Q: Which surface does the binder cover on this serine hydrolase domain-containing protein from Massarineae?

The target is: MRFLCLHGMGTNERVMKMQIASLCHALGDHHEYDFVEGSIPCSPTPGIAQFLTVGEEAETFCFYEPNSAKSILTALADLAWYIASEGPYQGVIGFSQGAALAATLMIKQGRNHYSTVHPLFQCAIFLCAGAPYDPVALDQGKAVLLEAKPDAPSIRVATAHVVGEKDDALAASLALVEQCDPRNHRVYMHAGGHDVPREVQGVRRMISVVEEVLHLASHAQ

The starting minibinder, of 88 residues, is: MRRRRKLSDGRKEQESEFGENGIEELKRLVKNDADDEIIELIRRMKDSGYDPEKIIRLLYFALLFYSDDAESKEDVIDQVEDILEEAR

Co-folded model of the target and the binder:
Amino acid sequence: MRFLCLHGMGTNERVMKMQIASLCHALGDHHEYDFVEGSIPCSPTPGIAQFLTVGEEAETFCFYEPNSAKSILTALADLAWYIASEGPYQGVIGFSQGAALAATLMIKQGRNHYSTVHPLFQCAIFLCAGAPYDPVALDQGKAVLLEAKPDAPSIRVATAHVVGEKDDALAASLALVEQCDPRNHRVYMHAGGHDVPREVQGVRRMISVVEEVLHLASHAQ
Amino acid sequence: MRRRRKLSDGRKEQESEFGENGIEELKRLVKNDADDEIIELIRRMKDSGYDPEKIIRLLYFALLFYSDDAESKEDVIDQVEDILEEAR
């Protein structure tokens, strides 16, 4: 499978590579990963120093300004154009803001009757995800998070959710799960915080969830 | 390779593949509900040898972001799908 990989706020594409290295290694060598970077300079996220080299603190970015509907809409359009240009991708891997961006685009498409014919991705892997935005509110100039359970899920493809029990964003990550079809989502809650498991047992549990999602995606063709 | 791929770079690479005016023309035609011109632009892209799967994705993204009423475009979509199926 070919995956598009989206980093978190205040990081970069190299930090994303490092964060998911154990996941990618455990999935084997039959997958491709395309790492893409945000264009908006952003202060380094606290606690990522272990991933940064000297001077890299000035090379951290975000995809959008969280409180700006215009910035979010620009990022959504750029993501759509990137997929059209560099795709096809069978999956997306998003961390934090990167997950929220991908999920918001998937929800925007999923509310459209075209979505059953040409899905953006066949699966998604959401890591410590932020909550997605309401696309209708965005079109009205409002940056509103989707935190309430919807009547029906707008994300119907297979999704894996890796969430941290001690993550301040846990509620936001679980709000994204609610936007996904309960028949097709799988959740791994680890004992840590806002991070991707790198120890053996955490990686094994994460891989079990991810491989089940990849299996579901291949059967949905 | 020492290459930083920016999310915003996708627009530039689409312009390289489909020509600078092709992408902006599709956006403009969708905004203006110029259905017959949309169909003709898609036919020109197909006849130029562009990948049919990429062409249909571009149309769907343009409709998603720039159309006020996606259902009014059902006939356009049906005609475009027929054109692209003729290539296959």

A: It covers the target helix bearing Ala80, Trp81 and Ala84, plus loops around target Glu37 and His118. All structures and binding outcomes here come from computation rather than measurement.

Q: What happens with Arg57 to Phe in helix 4 and Ala70 to Lys in a loop?

A: Predicted affinity increases, making this the running best. Arg57 only grazes target Ile83, whereas Phe57 rests against target Ala80 and Ala84. Lys70 loses alanine's faint contact with target Asn112. Covering nonpolar surface may help, though neither mutation is tested alone.

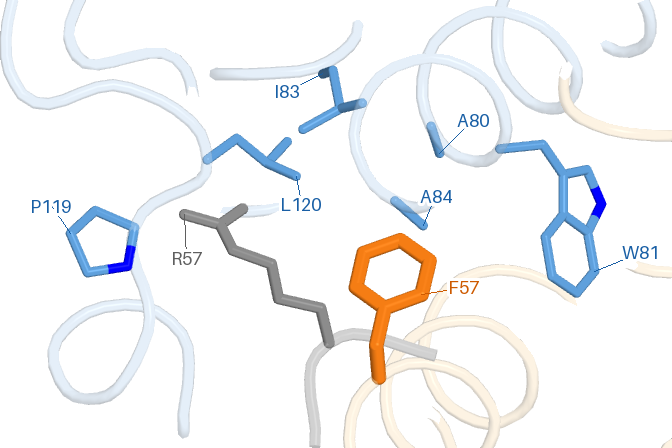
Arg57 to Phe near target Ala80 and Ala84, with the old side chain gray, the new one orange and target residues blue. Only one of the repeated predictions is pictured each time, with dashes for its possible hydrogen bonds; the text follows the consensus of the predictions, so the two can differ.

Q: On that design, what about Arg5 to Gln, Leu7 to Gln, Tyr60 to Gln and Phe65 to His?

A: The set is predicted to be very harmful and is dropped. In the running best, Arg5 pairs with target Asp34 and Glu86, and Tyr60 hydrogen-bonds to target His118. Leu7 nestles among target Val36, Phe63, Leu79 and Tyr82, while Phe65 covers target Leu76 and Ala80. The mutant cannot be placed reliably, plausibly because polar groups suit those last two sites poorly.

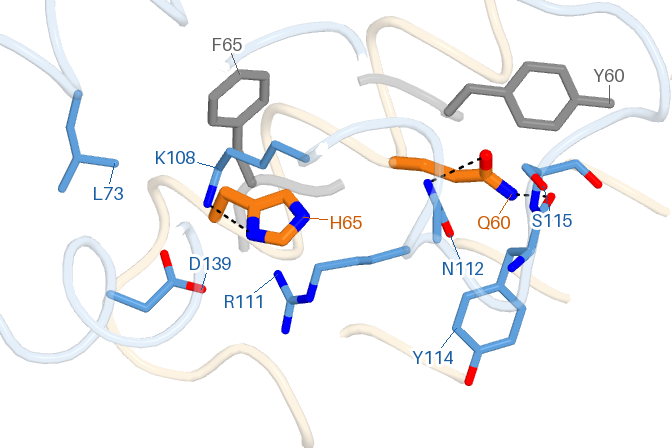
Phe65 to His and Tyr60 to Gln, with target Lys108, Asn112 and Tyr114.

Q: And Arg11 to Leu and Glu13 to Lys in helix 1, with Phe65 to Ile?

A: This design is far more likely to bind, by the model, and becomes the running best. Leu11 gives up a salt bridge to target Asp78 but stays against target Trp81. Position 13, formerly against target Ser85, now offers a complementary charge to target Glu86. Ile65 keeps target Ala77 and Ala80, leaves Leu76, Leu105 and Lys108, and reaches Trp81. Charge pairing and nonpolar fit may both contribute.

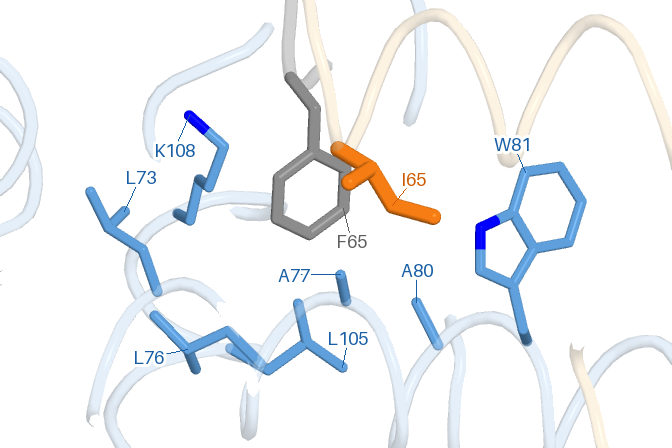
Phe65 to Ile, with target Ala77, Ala80 and Trp81.

Q: How do Gln14 to Leu, Phe57 back to Arg and Phe61 to Tyr fare?

A: Together they are predicted to be helpful, and all carry forward. Leu14 loses a hydrogen bond to the backbone of target Ala84 but still lies on Trp81 and Ser85. Arg57 takes up a bond to that backbone, replacing a phenylalanine that by now has no lasting contact. Tyr61 covers much the same patch as before. The gain may reflect a better division of polar and nonpolar roles.

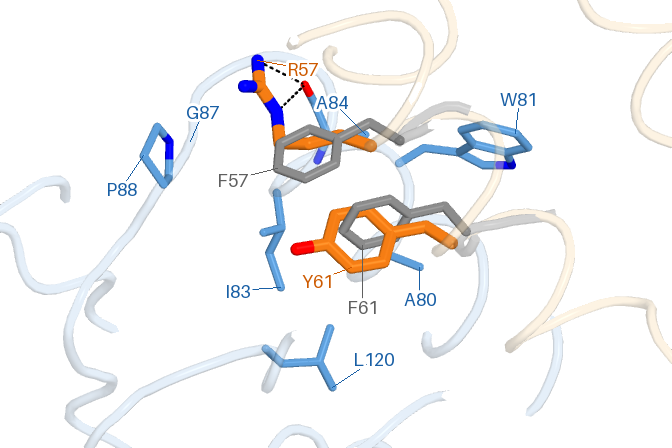
Phe61 to Tyr and Phe57 to Arg, with target Ala80, Ile83 and Ala84.

Q: What about Arg4 to Phe, Gly10 to Tyr and Ile65 to His?

A: Predicted affinity decreases sharply, so the running best stands. No dependable bound arrangement emerges. Phenylalanine cannot reproduce Arg4's salt bridges to target Glu37, Glu56 and Glu59, and tyrosine adds bulk where Gly10 skims the target helix. Ile65 had covered target Leu76, Ala77 and Ala80. Both designs with His65 fare badly, suggesting this patch prefers nonpolar partners, although other mutations accompany it each time.

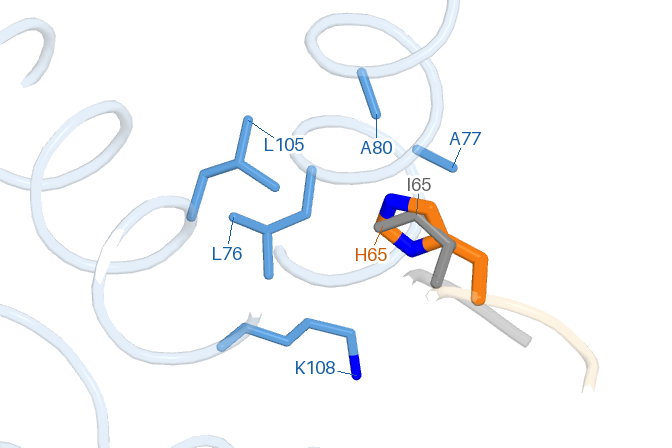
Ile65 to His, with target Leu76, Ala77 and Ala80.

Q: What follows from Leu11 to Gly, Tyr66 to Leu and Glu71 to Gly?

A: The model makes binding less likely, and none is kept. Leu11 and Tyr66 both lie against target Trp81, with the tyrosine also hydrogen-bonding to it. Gly11 hardly reaches that ring, and Leu66 loses touch. Loop residue Glu71 had only brushed target Tyr114, so uncovering the tryptophan seems the likelier cost.

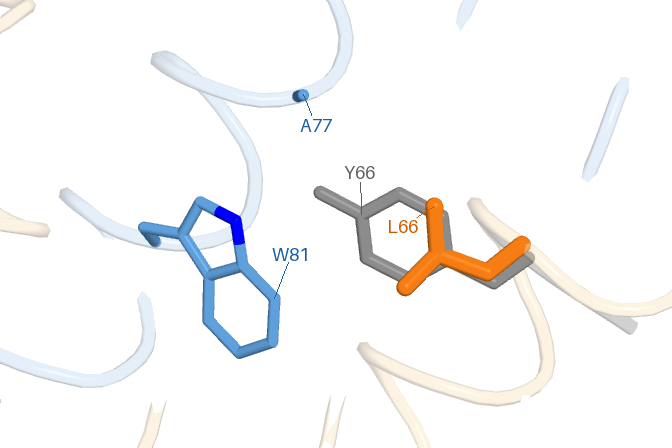
Tyr66 to Leu, with target Ala77 and Trp81.

Q: And Ser8 to Arg with Leu64 to Trp?

A: The pair is predicted to be very harmful and is discarded. Arg8 trades a hydrogen bond to target Ser39 for a salt bridge to Asp78. Trp64 keeps target Gln109 and Leu120 and reaches Val117, but loses Leu105 and Lys108. Either larger side chain may fit poorly, despite the added charge pair.

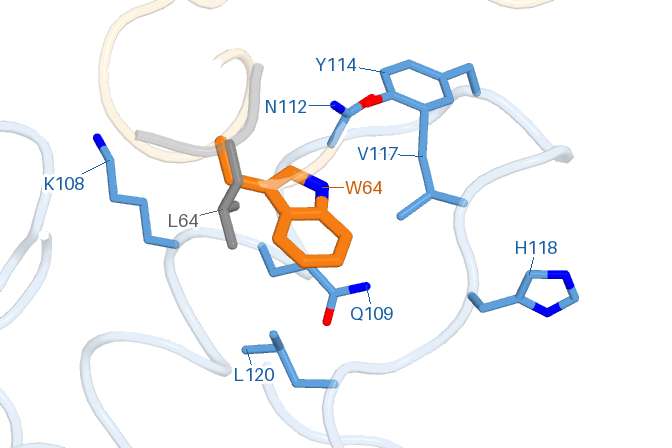
Leu64 to Trp, with target Lys108, Gln109, Val117 and Leu120.

Q: How about Arg5 to Met, Tyr60 to Glu, Tyr61 to Ala and Glu74 to Gln?

A: Predicted affinity increases, giving a new running best. Met5 loses arginine's salt bridges but keeps the backbone bond to target Glu37 and settles against Tyr82. Where Tyr60 simply leans on target His118, Glu60 hydrogen-bonds to it and to the backbone of Val117 and His118. Gln74, in helix 5, adds a bond to the backbone of target Ser115. Ala61 covers less, touching target Ala80 and Trp81. The new bonds along the target loop may outweigh those losses.

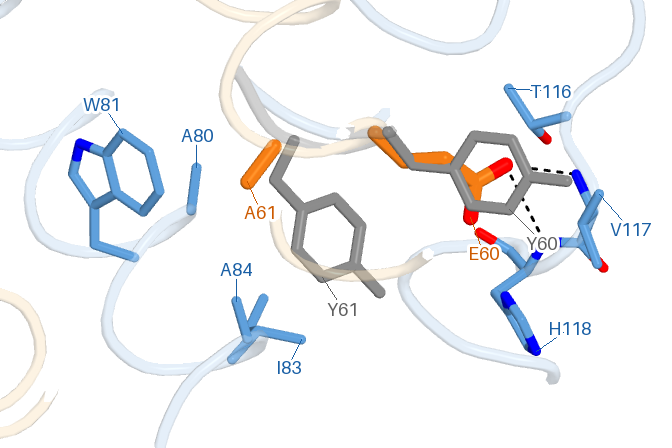
Tyr60 to Glu and Tyr61 to Ala, with target Ala80, Trp81, Val117 and His118.

Q: What do Arg4 to Asn, Met5 to Phe, Glu53 to Lys and Glu60 to Gln do?

A: They are predicted to be harmless but bring no gain, and are not kept. Asn4 loses the salt bridge Arg4 now makes with target Glu13, while Phe5 preserves methionine's contacts. Lys53 and Gln60 give up hydrogen bonds to target His118. Binder Arg57 gains bonds to the backbone of target Ala84 and Gly87, which may compensate. Glu60 therefore seems replaceable here.

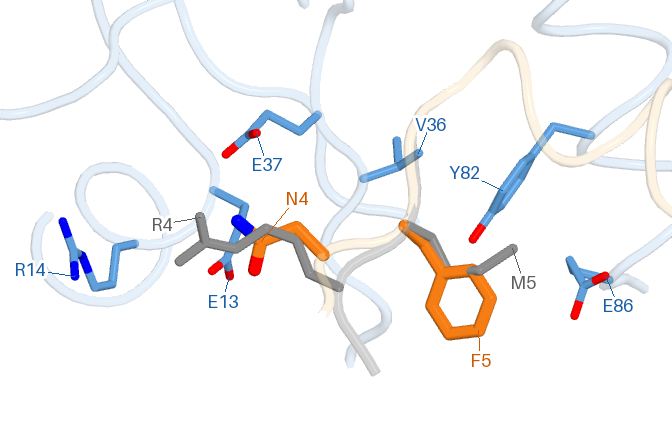
Met5 to Phe and Arg4 to Asn, with target Glu13, Glu37 and Tyr82.

Q: And Leu14 to Met, Ile56 to Met and Arg57 to Pro?

A: Binding is about as likely, by the model, so the running best stays. Met14 retains target Trp81 and Ser85 and adds Ala84. Met56 lets go of target Val117 and His118, and position 57 shifts from target Pro88 and His118 to Ala84. Proline often strains a helix, and the contacts do not explain its tolerance here.

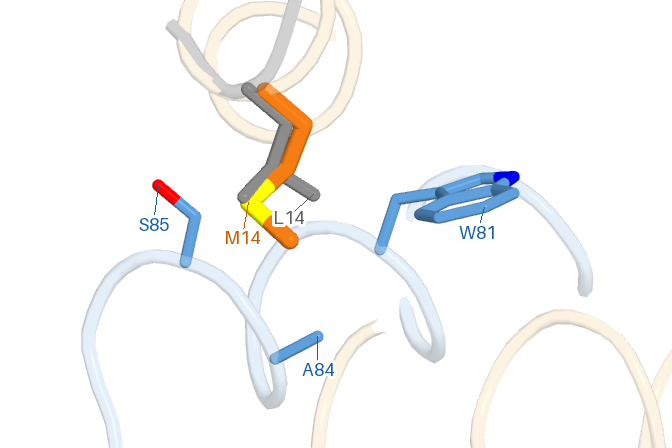
Leu14 to Met, with target Trp81, Ala84 and Ser85.

Q: What about Arg4 to His with Lys13 to Asn?

A: Predicted affinity is essentially unchanged, and neither carries forward. His4 loses the salt bridge to target Glu13 but hydrogen-bonds to Glu37. Asn13 replaces the salt bridge to target Glu86 with a hydrogen bond. Uncharged polar partners may suffice for these acids.

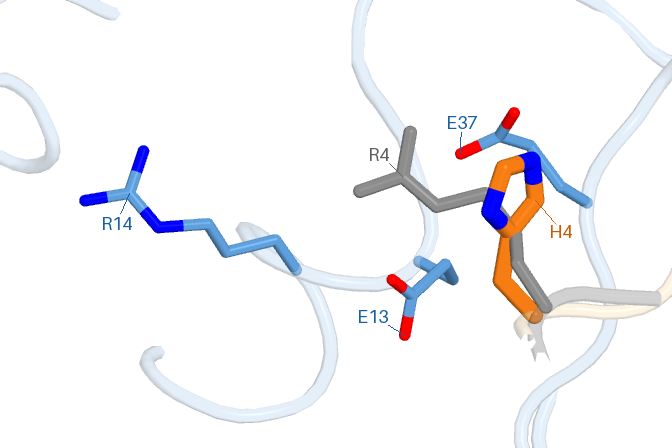
Arg4 to His, with target Glu13, Arg14 and Glu37.

Q: How does Gly10 to Glu with Asp69 to Ser turn out?

A: It is predicted to be harmful and is set aside. Unlike glycine, Glu10 presses against the target helix and hydrogen-bonds to its Ser85, but it also brings negative charge beside target Glu86. Loop position 69 only grazes target His113 either way. Repulsion or crowding at position 10 is a plausible cause.

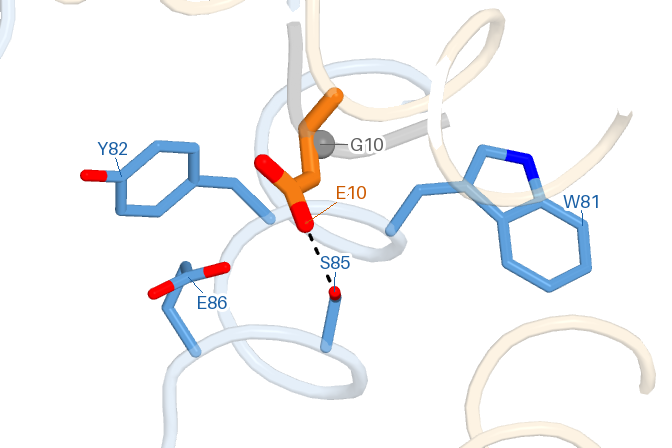
Gly10 to Glu, with target Tyr82, Ser85 and Glu86.

Q: What if Arg4 to His comes with Leu58 to Val?

A: The combination is predicted to be harmless, without displacing the running best. His4 again exchanges a salt bridge for a hydrogen bond to target Glu37. The shorter Val58 scarcely reaches target Trp81, suggesting that leucine's contact there is dispensable.

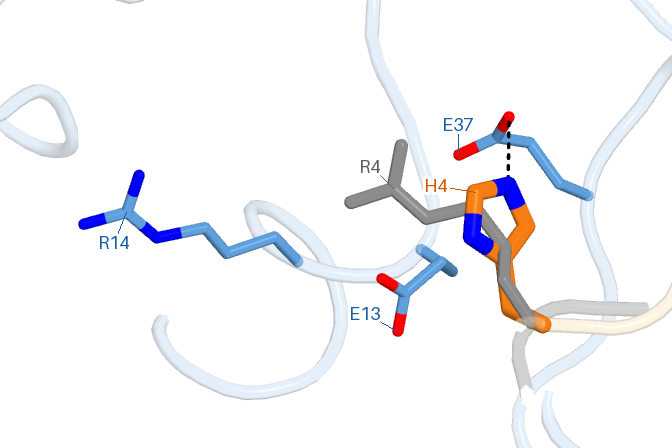
Arg4 to His beside target Glu13, Arg14 and Glu37.

Q: And Leu58 to Val with Leu29 to Ala and Ala87 to Gly?

A: Modelled affinity holds about steady, and the running best remains. Val58 again draws back from target Trp81. Positions 29 and 87, in helices 2 and 5, have no persistent target contact before or after.

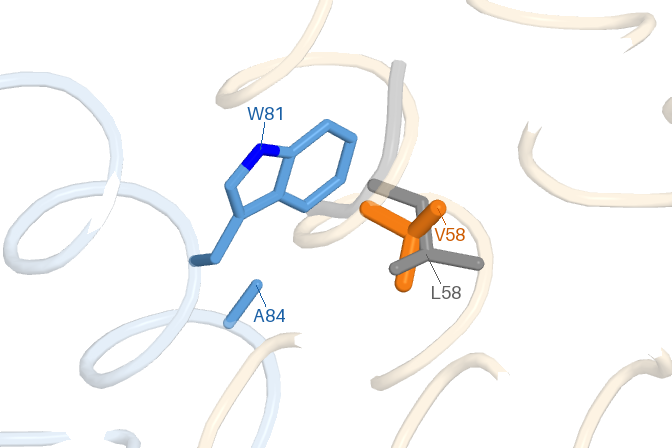
Leu58 to Val, with target Trp81 and Ala84.

Q: What comes of Leu7 to Phe, Ala62 to Glu and Leu64 to Thr?

A: Predicted affinity decreases, so these are left out. Phe7 keeps most of leucine's neighbours but loses target Tyr82, and both it and binder Met5 lose their backbone bonds to target Glu37. Glu62 hydrogen-bonds to target Trp81 instead of resting on it. Thr64 gains bonds to target Tyr114 but leaves Leu120. The new polar contacts apparently cannot repay the lost backbone pairing and packing.

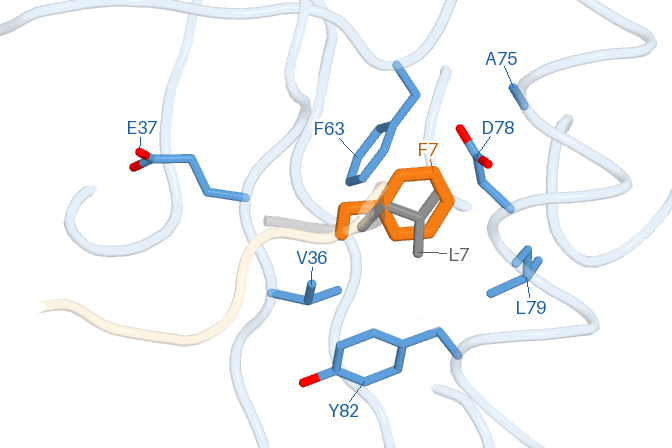
Leu7 to Phe, with target Val36, Glu37, Phe63 and Tyr82.

Q: Which design is best overall?

A: The one that introduces Met5, Glu60, Ala61 and Gln74, while inheriting Leu11, Lys13, Leu14, Ile65 and Lys70. By the model, it is far more likely to bind than the start, and its interface is confidently predicted.

Its sequence is: MRRRMKLSDGLKKLESEFGENGIEELKRLVKNDADDEIIELIRRMKDSGYDPEKIIRLLEAALLIYSDDKESKQDVIDQVEDILEEAR

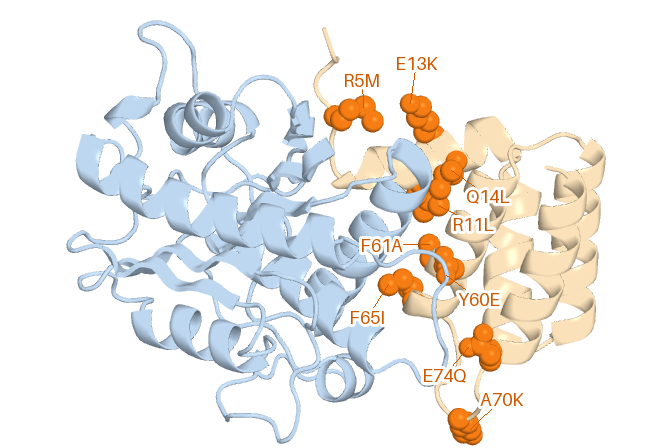
The final complex, with the target pale blue, the binder pale orange and side chains that differ from the start as orange spheres.

Q: What does this target want from a binder?

A: The predictions favor leucine at binder position 7, with backbone pairing from positions 5 and 7 to target Glu37. They favor surrounding target Trp81 with Leu11, Tyr66 and leucine or methionine at 14, and placing medium-sized nonpolar side chains at 64 and 65. Position 13 suits a hydrogen-bond donor facing target Glu86. Glu60 and Gln74 suit the target loop around His118, although 60, like 4, 5, 57 and 58, accepts alternatives.

Because the mutations come in groups, the warnings are inferences: avoid histidine at 65, bulk or negative charge at 10, oversized or polar replacements at 7 and 64, and stripping side chains 11 and 66 away from target Trp81.